Q: A phenylalanine on a target loop sits ringed by binder side chains. The target is an Fe2OG dioxygenase domain-containing protein from Gammaproteobacteria: MVTPDRQHHFDTICQGLHQRGWAVVPDFLVQEQWQPLLLRARAIDHYQLAGVGRGDNLQHNDSVRISLIHWLNDNHAIDRSWLCVMEELRLCLNRSLFLGLFEFEAHYACYPPGAFYKRHLDAFKGTNNRIVSTVFYLNPDWGDDDGGNLAIYPEQTHQAMGGVIEVQPKAGTLVVFLSEDIPHEVLKTIKTRYSIAGWFRINPSIFGNLDPPG

The starting minibinder, our first reference, has 67 residues: MEIIEIILKDPQEFLKKNGFIIYEYLGPNKYILKTKDNKFYLLKAIPRFYKKKLLLEVKIIIKEIKR

A model of the two together, with the target as the first chain:
Amino acid sequence: MVTPDRQHHFDTICQGLHQRGWAVVPDFLVQEQWQPLLLRARAIDHYQLAGVGRGDNLQHNDSVRISLIHWLNDNHAIDRSWLCVMEELRLCLNRSLFLGLFEFEAHYACYPPGAFYKRHLDAFKGTNNRIVSTVFYLNPDWGDDDGGNLAIYPEQTHQAMGGVIEVQPKAGTLVVFLSEDIPHEVLKTIKTRYSIAGWFRINPSIFGNLDPPG
Amino acid sequence: MEIIEIILKDPQEFLKKNGFIIYEYLGPNKYILKTKDNKFYLLKAIPRFYKKKLLLEVKIIIKEIKR
């Protein structure tokens, strides 16, 4: 069941995606809701080094990206709590914007001190059908001197503010953007920075005349 | 049977203006619509892309169905 506050957040996200291709929602979750996710992210024993590329061409390039990741598992109760919130968002995005999103995938990301991710787009060439990117931040007490901001580079043809928009990775903040349209960067962090990065995907058959059976 | 095929920037506004109510969700891109006169329609929604960029447009296909 979607609460009125959550429905308002979803409406803000749909409007932002429609109007400018992105949205930033501070306090998307309250502390009681995000704190278990932070504790989960801190407790993970086996982060893997994030790569650039895919499949046999997966590479680790420290001049482009230094981050650690752990994919969310639907069998873990804490991970499932976030996946359920994103399932609610998927339905709202589909019903409001008719995007045909059928799947959501997400991983925890850990950026240790000195880590970064240079300017990029989230959409990967080939079989990648990622349409909408999400980043949910888990860092309490984040200040101006801690680094680690998300830098968003909106296109000049949108009605959004020109230039660079920076978002501090403060706990409870959700950023949502169109994966192909919005270049972004994780600026070098001074402190360990936790987040959940996720993507809504479309079914490739939507581009043809054939839909999967129901 | 009539088929409506149209490209829209605001499909929700189109549905509202033409008296369509979303009656049932069949899947991420498939819906049953209903009108005041109790007619039912199948809606398919196809988001539009150009050079792999999502346009803020959706092609919708609406076909009357029998109940």

What holds them together?

A: Binder Pro11, Gln12, Tyr31, Leu43, Ala45 and Val58 surround that residue, target Phe98. None of these binders has been made or assayed; structures and outcomes alike are computed.

Q: Pro11 touches target Phe98, and binder Phe49 touches target Ile131, Ile202 and Phe207. Does Pro11Lys with Phe49Ile gain or lose affinity?

A: It loses predicted affinity, and no reliable pose emerges. Either added charge beside Phe98 or the missing aromatic ring could be responsible.

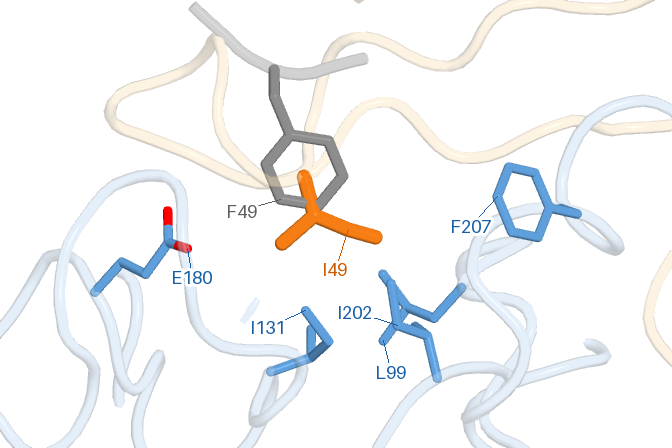
Phe49Ile near target Ile131, Ile202 and Phe207, with the old side chain gray, the new orange and target residues blue. Only one of the repeated predictions is pictured each time, with dashes for its possible hydrogen bonds; the text goes by what most predictions agree on, which may be fewer bonds.

Q: Leu15 grazes target Phe98, Ala45 rests against it, and Tyr25 meets target Arg95. Is binding impaired by Leu15Met, Tyr25Arg and Ala45Lys?

A: Yes, predicted binding is impaired. The placement is uncertain, but positive charges beside Arg95 and Phe98 plausibly suit neither.

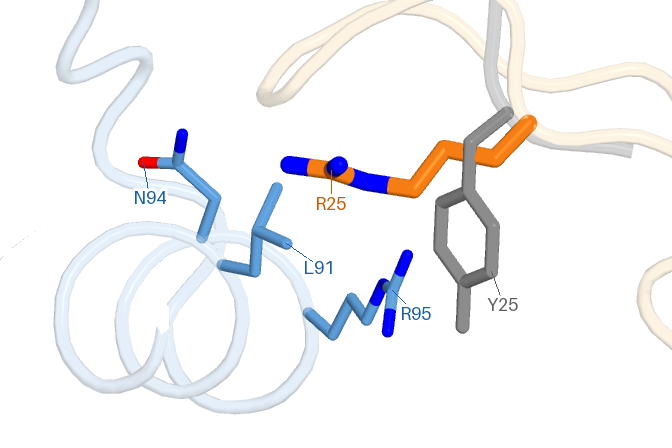
Tyr25Arg, overlaid on the reference pose, near target Leu91, Asn94 and Arg95.

Q: Lys9 brushes target His18, Lys52 brushes target Lys125 and Glu180, and Ile60 has no lasting contact. How does Lys9Asp with Lys52Glu and Ile60Gln stack up?

A: Behind the reference, as modelled. Without a dependable pose, contacts cannot explain why.

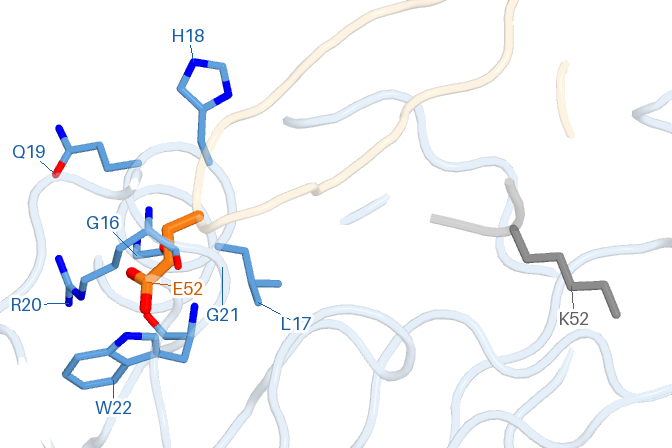
Lys52Glu, overlaid on the reference pose, with target Gly16 through Trp22.

Q: Lys9 only skims target His18, and Ile46 lacks a steady partner. In what direction, if any, would Lys9Arg with Ile46Arg move binding?

A: Sharply upward in the prediction, making this the reference. The binder shifts, and Arg9 lies against His18, hydrogen bonding through both backbone and side chain. Arg46 meets target Leu210 and forms a salt bridge with Asp211. Arginine's reach and polar tip may help at both sites, though this variant cannot divide the credit.

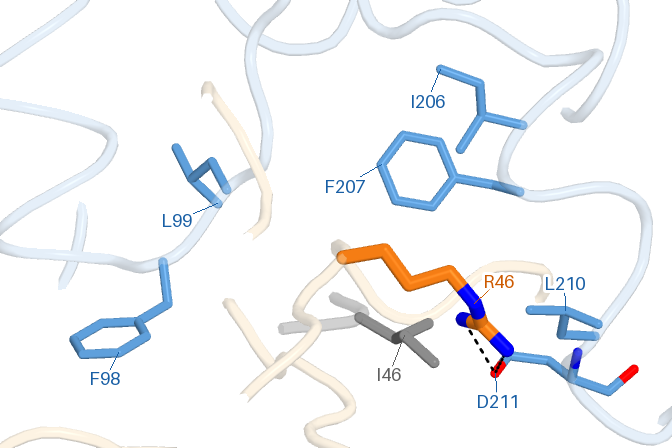
Ile46Arg near target Phe207, Leu210 and Asp211.

Q: Lys30 has no stable contact, Lys53 grazes target Asp181, and Leu54 touches target Glu155, Asp181 and Ile182. Do Lys30Thr, Lys53Gly and Leu54Pro do anything to binding?

A: Yes, they strengthen predicted binding, and all carry forward. Thr30 and Gly53 add no contacts, Pro54 keeps only Glu155, and binder Leu55 now reaches target Arg20. Glycine and proline may favor a better-fitting loop shape.

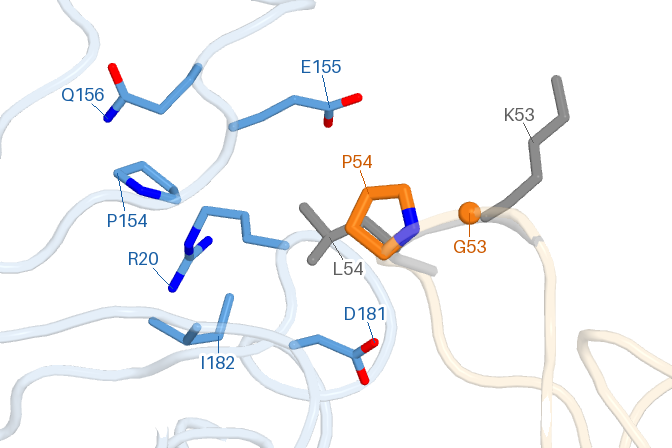
Leu54Pro and Lys53Gly near target Arg20, Glu155 and Asp181.

Q: Asn29 meets target Phe207, Leu55 target Arg20, and Leu56 target Leu97, Leu99 and Leu178. Do Asn29Phe, Leu55Trp and Leu56Trp damage the interface?

A: Yes, predicted binding suffers badly. All three rings reach additional target residues, but the binder moves, separating its Leu15 from target Phe98 and its Pro47 from target Ile131 and Ile202. The bulk probably displaces useful packing.

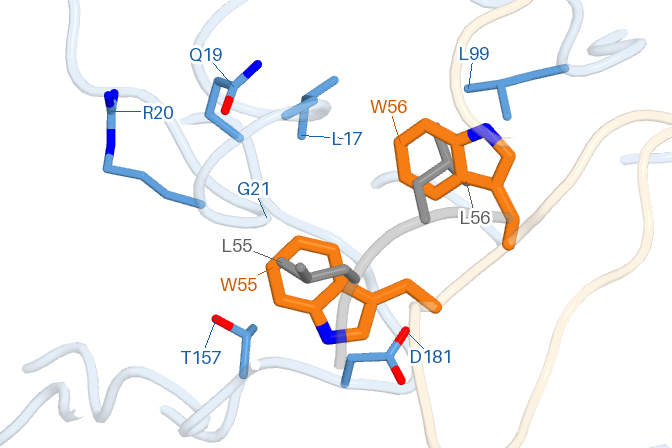
Leu55Trp and Leu56Trp near target Gln19, Arg20, Leu99 and Asp181.

Q: Tyr31 touches target Phe98 and hydrogen bonds to Asn94's backbone, while Phe49 meets target Ile202 and Leu210. Does Tyr31Thr with Phe49Arg gain or lose affinity?

A: Neither; computed affinity is about unchanged, so the reference stays. Thr31 loses contact, while Arg49 packs against target Ile131 and Ile202, hydrogen bonds to Asn129 and Asp211, and pairs with Glu180. Gains may offset losses.

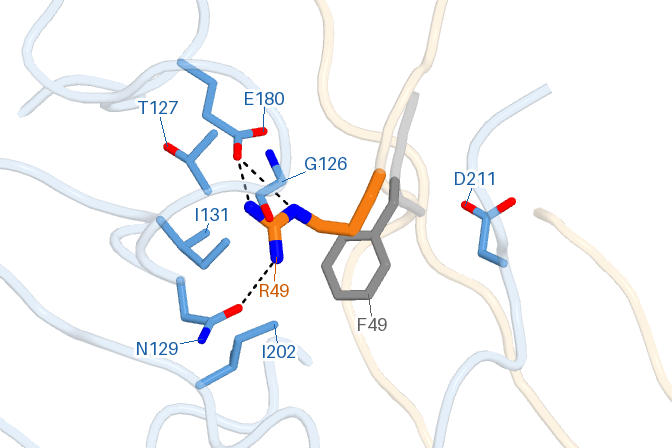
Phe49Arg near target Asn129, Ile131, Glu180 and Ile202.

Q: Arg46 now rests on target Phe207, and Pro54 on target Glu155. Is binding impaired by Arg46Leu with Pro54His?

A: Yes, severely, in the model. Leu46 only grazes target Phe207 and Leu210, His54 disengages, and the pose shifts, breaking binder Lys51's salt bridge to target Asp181. Lost reach or altered loop shape could each contribute.

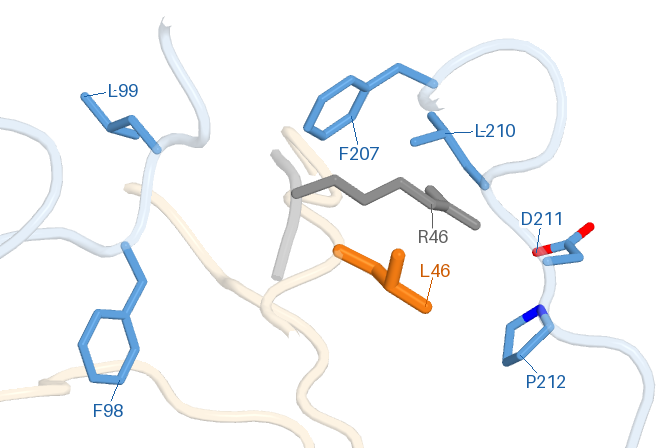
Arg46Leu near target Phe207, Leu210 and Asp211.

Q: Arg9 hydrogen bonds with target His18, and Pro54 touches target Glu155. How does Arg9Leu with Pro54Leu compare with the reference?

A: Far behind in predicted binding. Leu54 touches more of the target, but Leu9 bonds only through its backbone, and binder Leu55 leaves target Arg20. Extra packing apparently cannot make up for the losses.

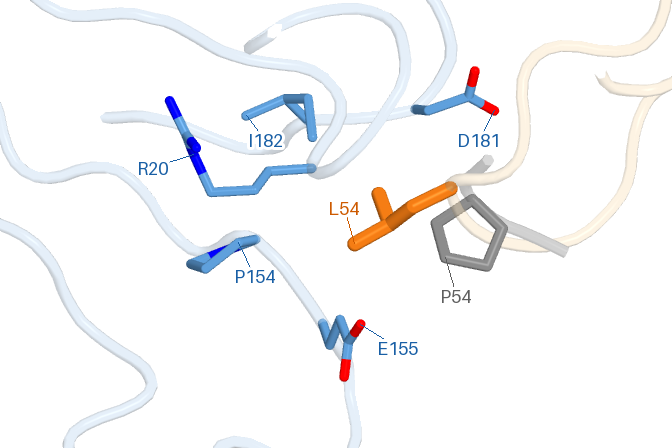
Pro54Leu near target Pro154, Glu155, Asp181 and Ile182.

Q: Gln12 bonds to target Arg95's backbone and touches Phe98. Which way, if any, would Gln12His move binding?

A: Upward, by prediction, and this becomes the reference. His12 keeps both contacts and adds target Ser96, while binder Arg9 settles against target His18. The ring likely improves packing while preserving the hydrogen bond.

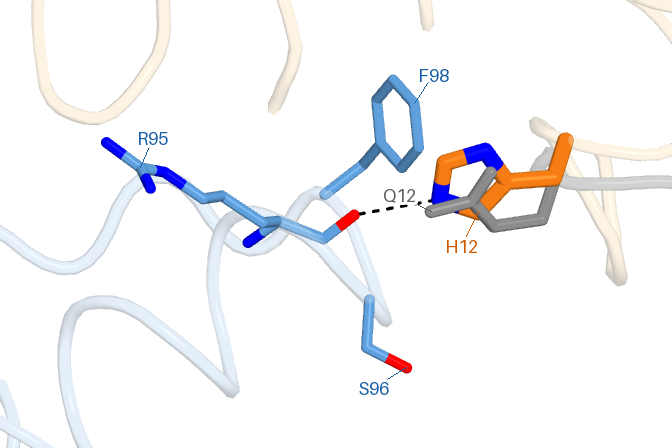
Gln12His beside target Arg95, Ser96 and Phe98.

Q: Tyr23 has no regular target partner. Does Tyr23Asp do anything at all?

A: Not really; it is computed as neutral and is not kept. Asp23 also stays clear of the target, which probably explains it.

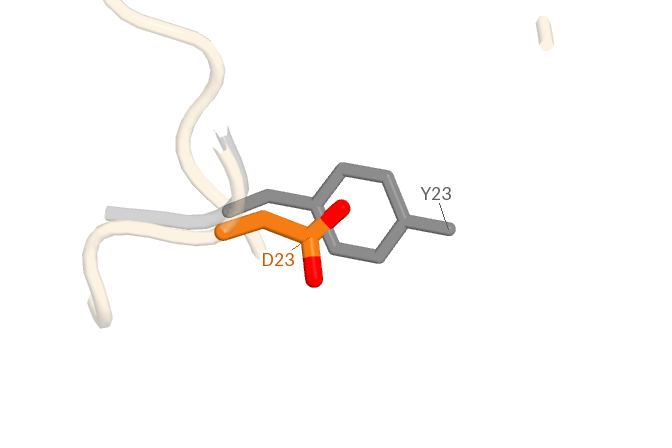
Tyr23Asp, with no target residue close enough to draw.

Q: Arg9 both bonds to and lies against target His18. Does Arg9Gln damage the interface?

A: Yes, binding is expected to suffer. Gln9 retains only the bond from its own backbone, as leucine does. That suggests arginine's long, hydrogen-donating side chain matters, and polarity alone is insufficient.

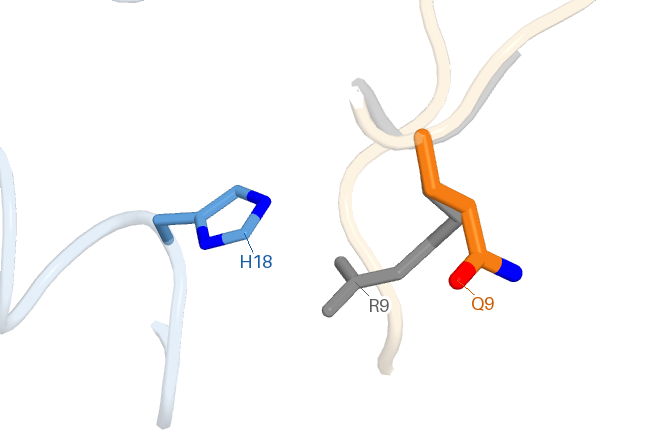
Arg9Gln beside target His18.

Q: Pro28 sits against target Gly100 and Phe102, and Ala45 against target Phe98. Does Pro28Asn with Ala45Ser gain or lose affinity?

A: It loses modelled affinity. Asn28 leaves Gly100 and hydrogen bonds to target Arg90 and Asn94, while Ser45 bonds to Phe98's backbone. These bonds may not repay the cost of stripping water from polar groups.

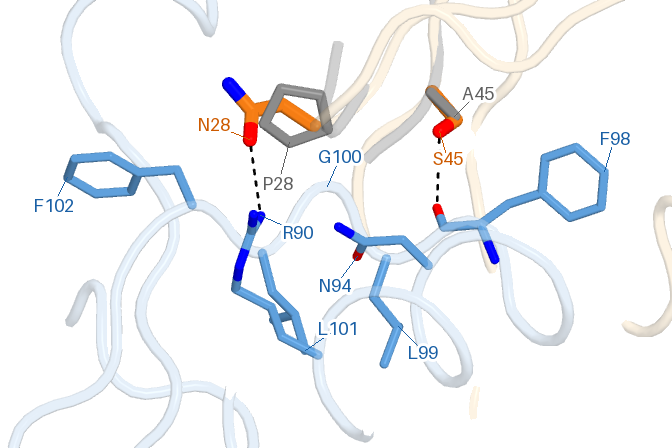
Pro28Asn and Ala45Ser near target Arg90, Asn94, Phe98 and Phe102.

Q: Lys51 pairs with target Asp181 near the like-charged Lys125, and Val58 touches target Phe98. Is binding impaired by Lys51Glu with Val58Ile?

A: Yes, according to the prediction. Glu51 loses contact, while Ile58 still meets Phe98. The broken salt bridge is the likelier cause, though isoleucine's bulk could contribute.

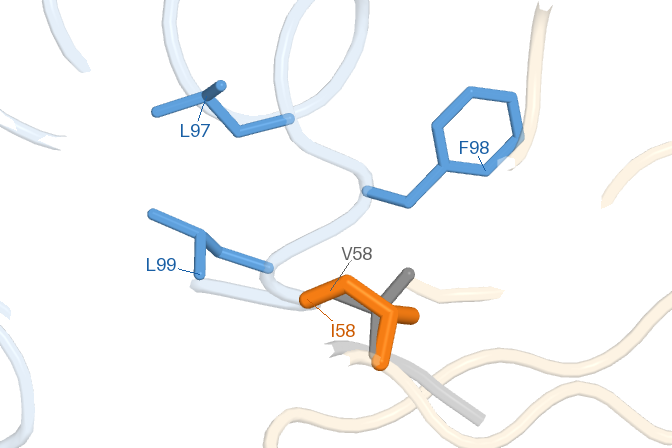
Val58Ile near target Leu97, Phe98 and Leu99.

Q: With Pro28 on target Gly100 and Phe102, and Lys51 paired with target Asp181, how does Pro28Asn with Lys51Glu stack up?

A: Far behind, as computed. The binder repositions, Asn28 moves to target Ile206, and Glu51 merely brushes target Lys125. Binder Leu15, Tyr25 and Pro47 also lose contacts. Both mutations recur from weaker variants, suggesting the original residues help seat the binder, but neither is tried alone.

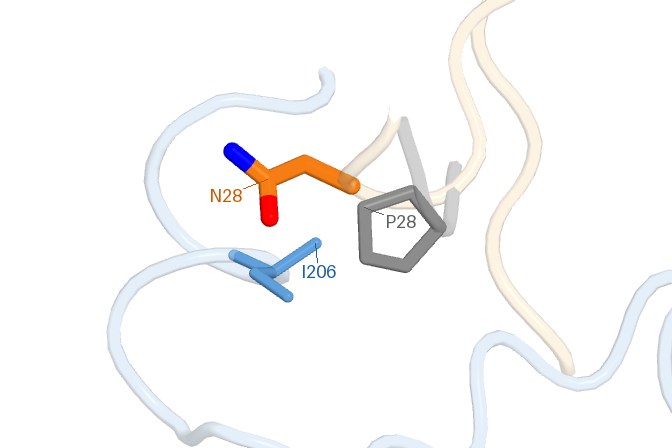
Pro28Asn near target Ile206, with the old binder overlaid on the new pose.

Q: Which design is best overall?

A: The one carrying Lys9Arg, Gln12His, Lys30Thr, Ile46Arg, Lys53Gly and Leu54Pro, with a confidently modelled interface and far better predicted binding than the start: MEIIEIILRDPHEFLKKNGFIIYEYLGPNTYILKTKDNKFYLLKARPRFYKKGPLLEVKIIIKEIKR

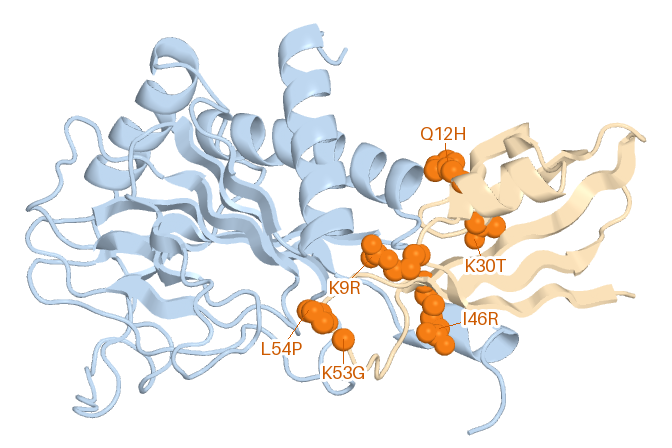
The final complex, target pale blue and binder pale orange, with changed side chains as orange spheres.

Q: What does this target want from a binder?

A: The predictions favor a largely nonpolar cradle for target Phe98, built from binder Pro11, Leu15, Tyr31, Leu43, Ala45 and Val58, with Pro47 and Leu56 covering hydrophobic residues around target Leu99. Single mutations support histidine at binder position 12 and arginine at 9, each combining packing with a hydrogen bond to target backbone.

Grouped mutations suggest keeping binder Arg46 and Lys51 opposite target Asp211 and Asp181, along with binder Pro28 and the Gly53–Pro54 loop. Position 23 tolerates aspartate, and Tyr31Thr with Phe49Arg is tolerated as a pair. The predictions discourage lysine beside Phe98, an acid at 51, and several bulky aromatics added to the loops together, even when they bring new contacts.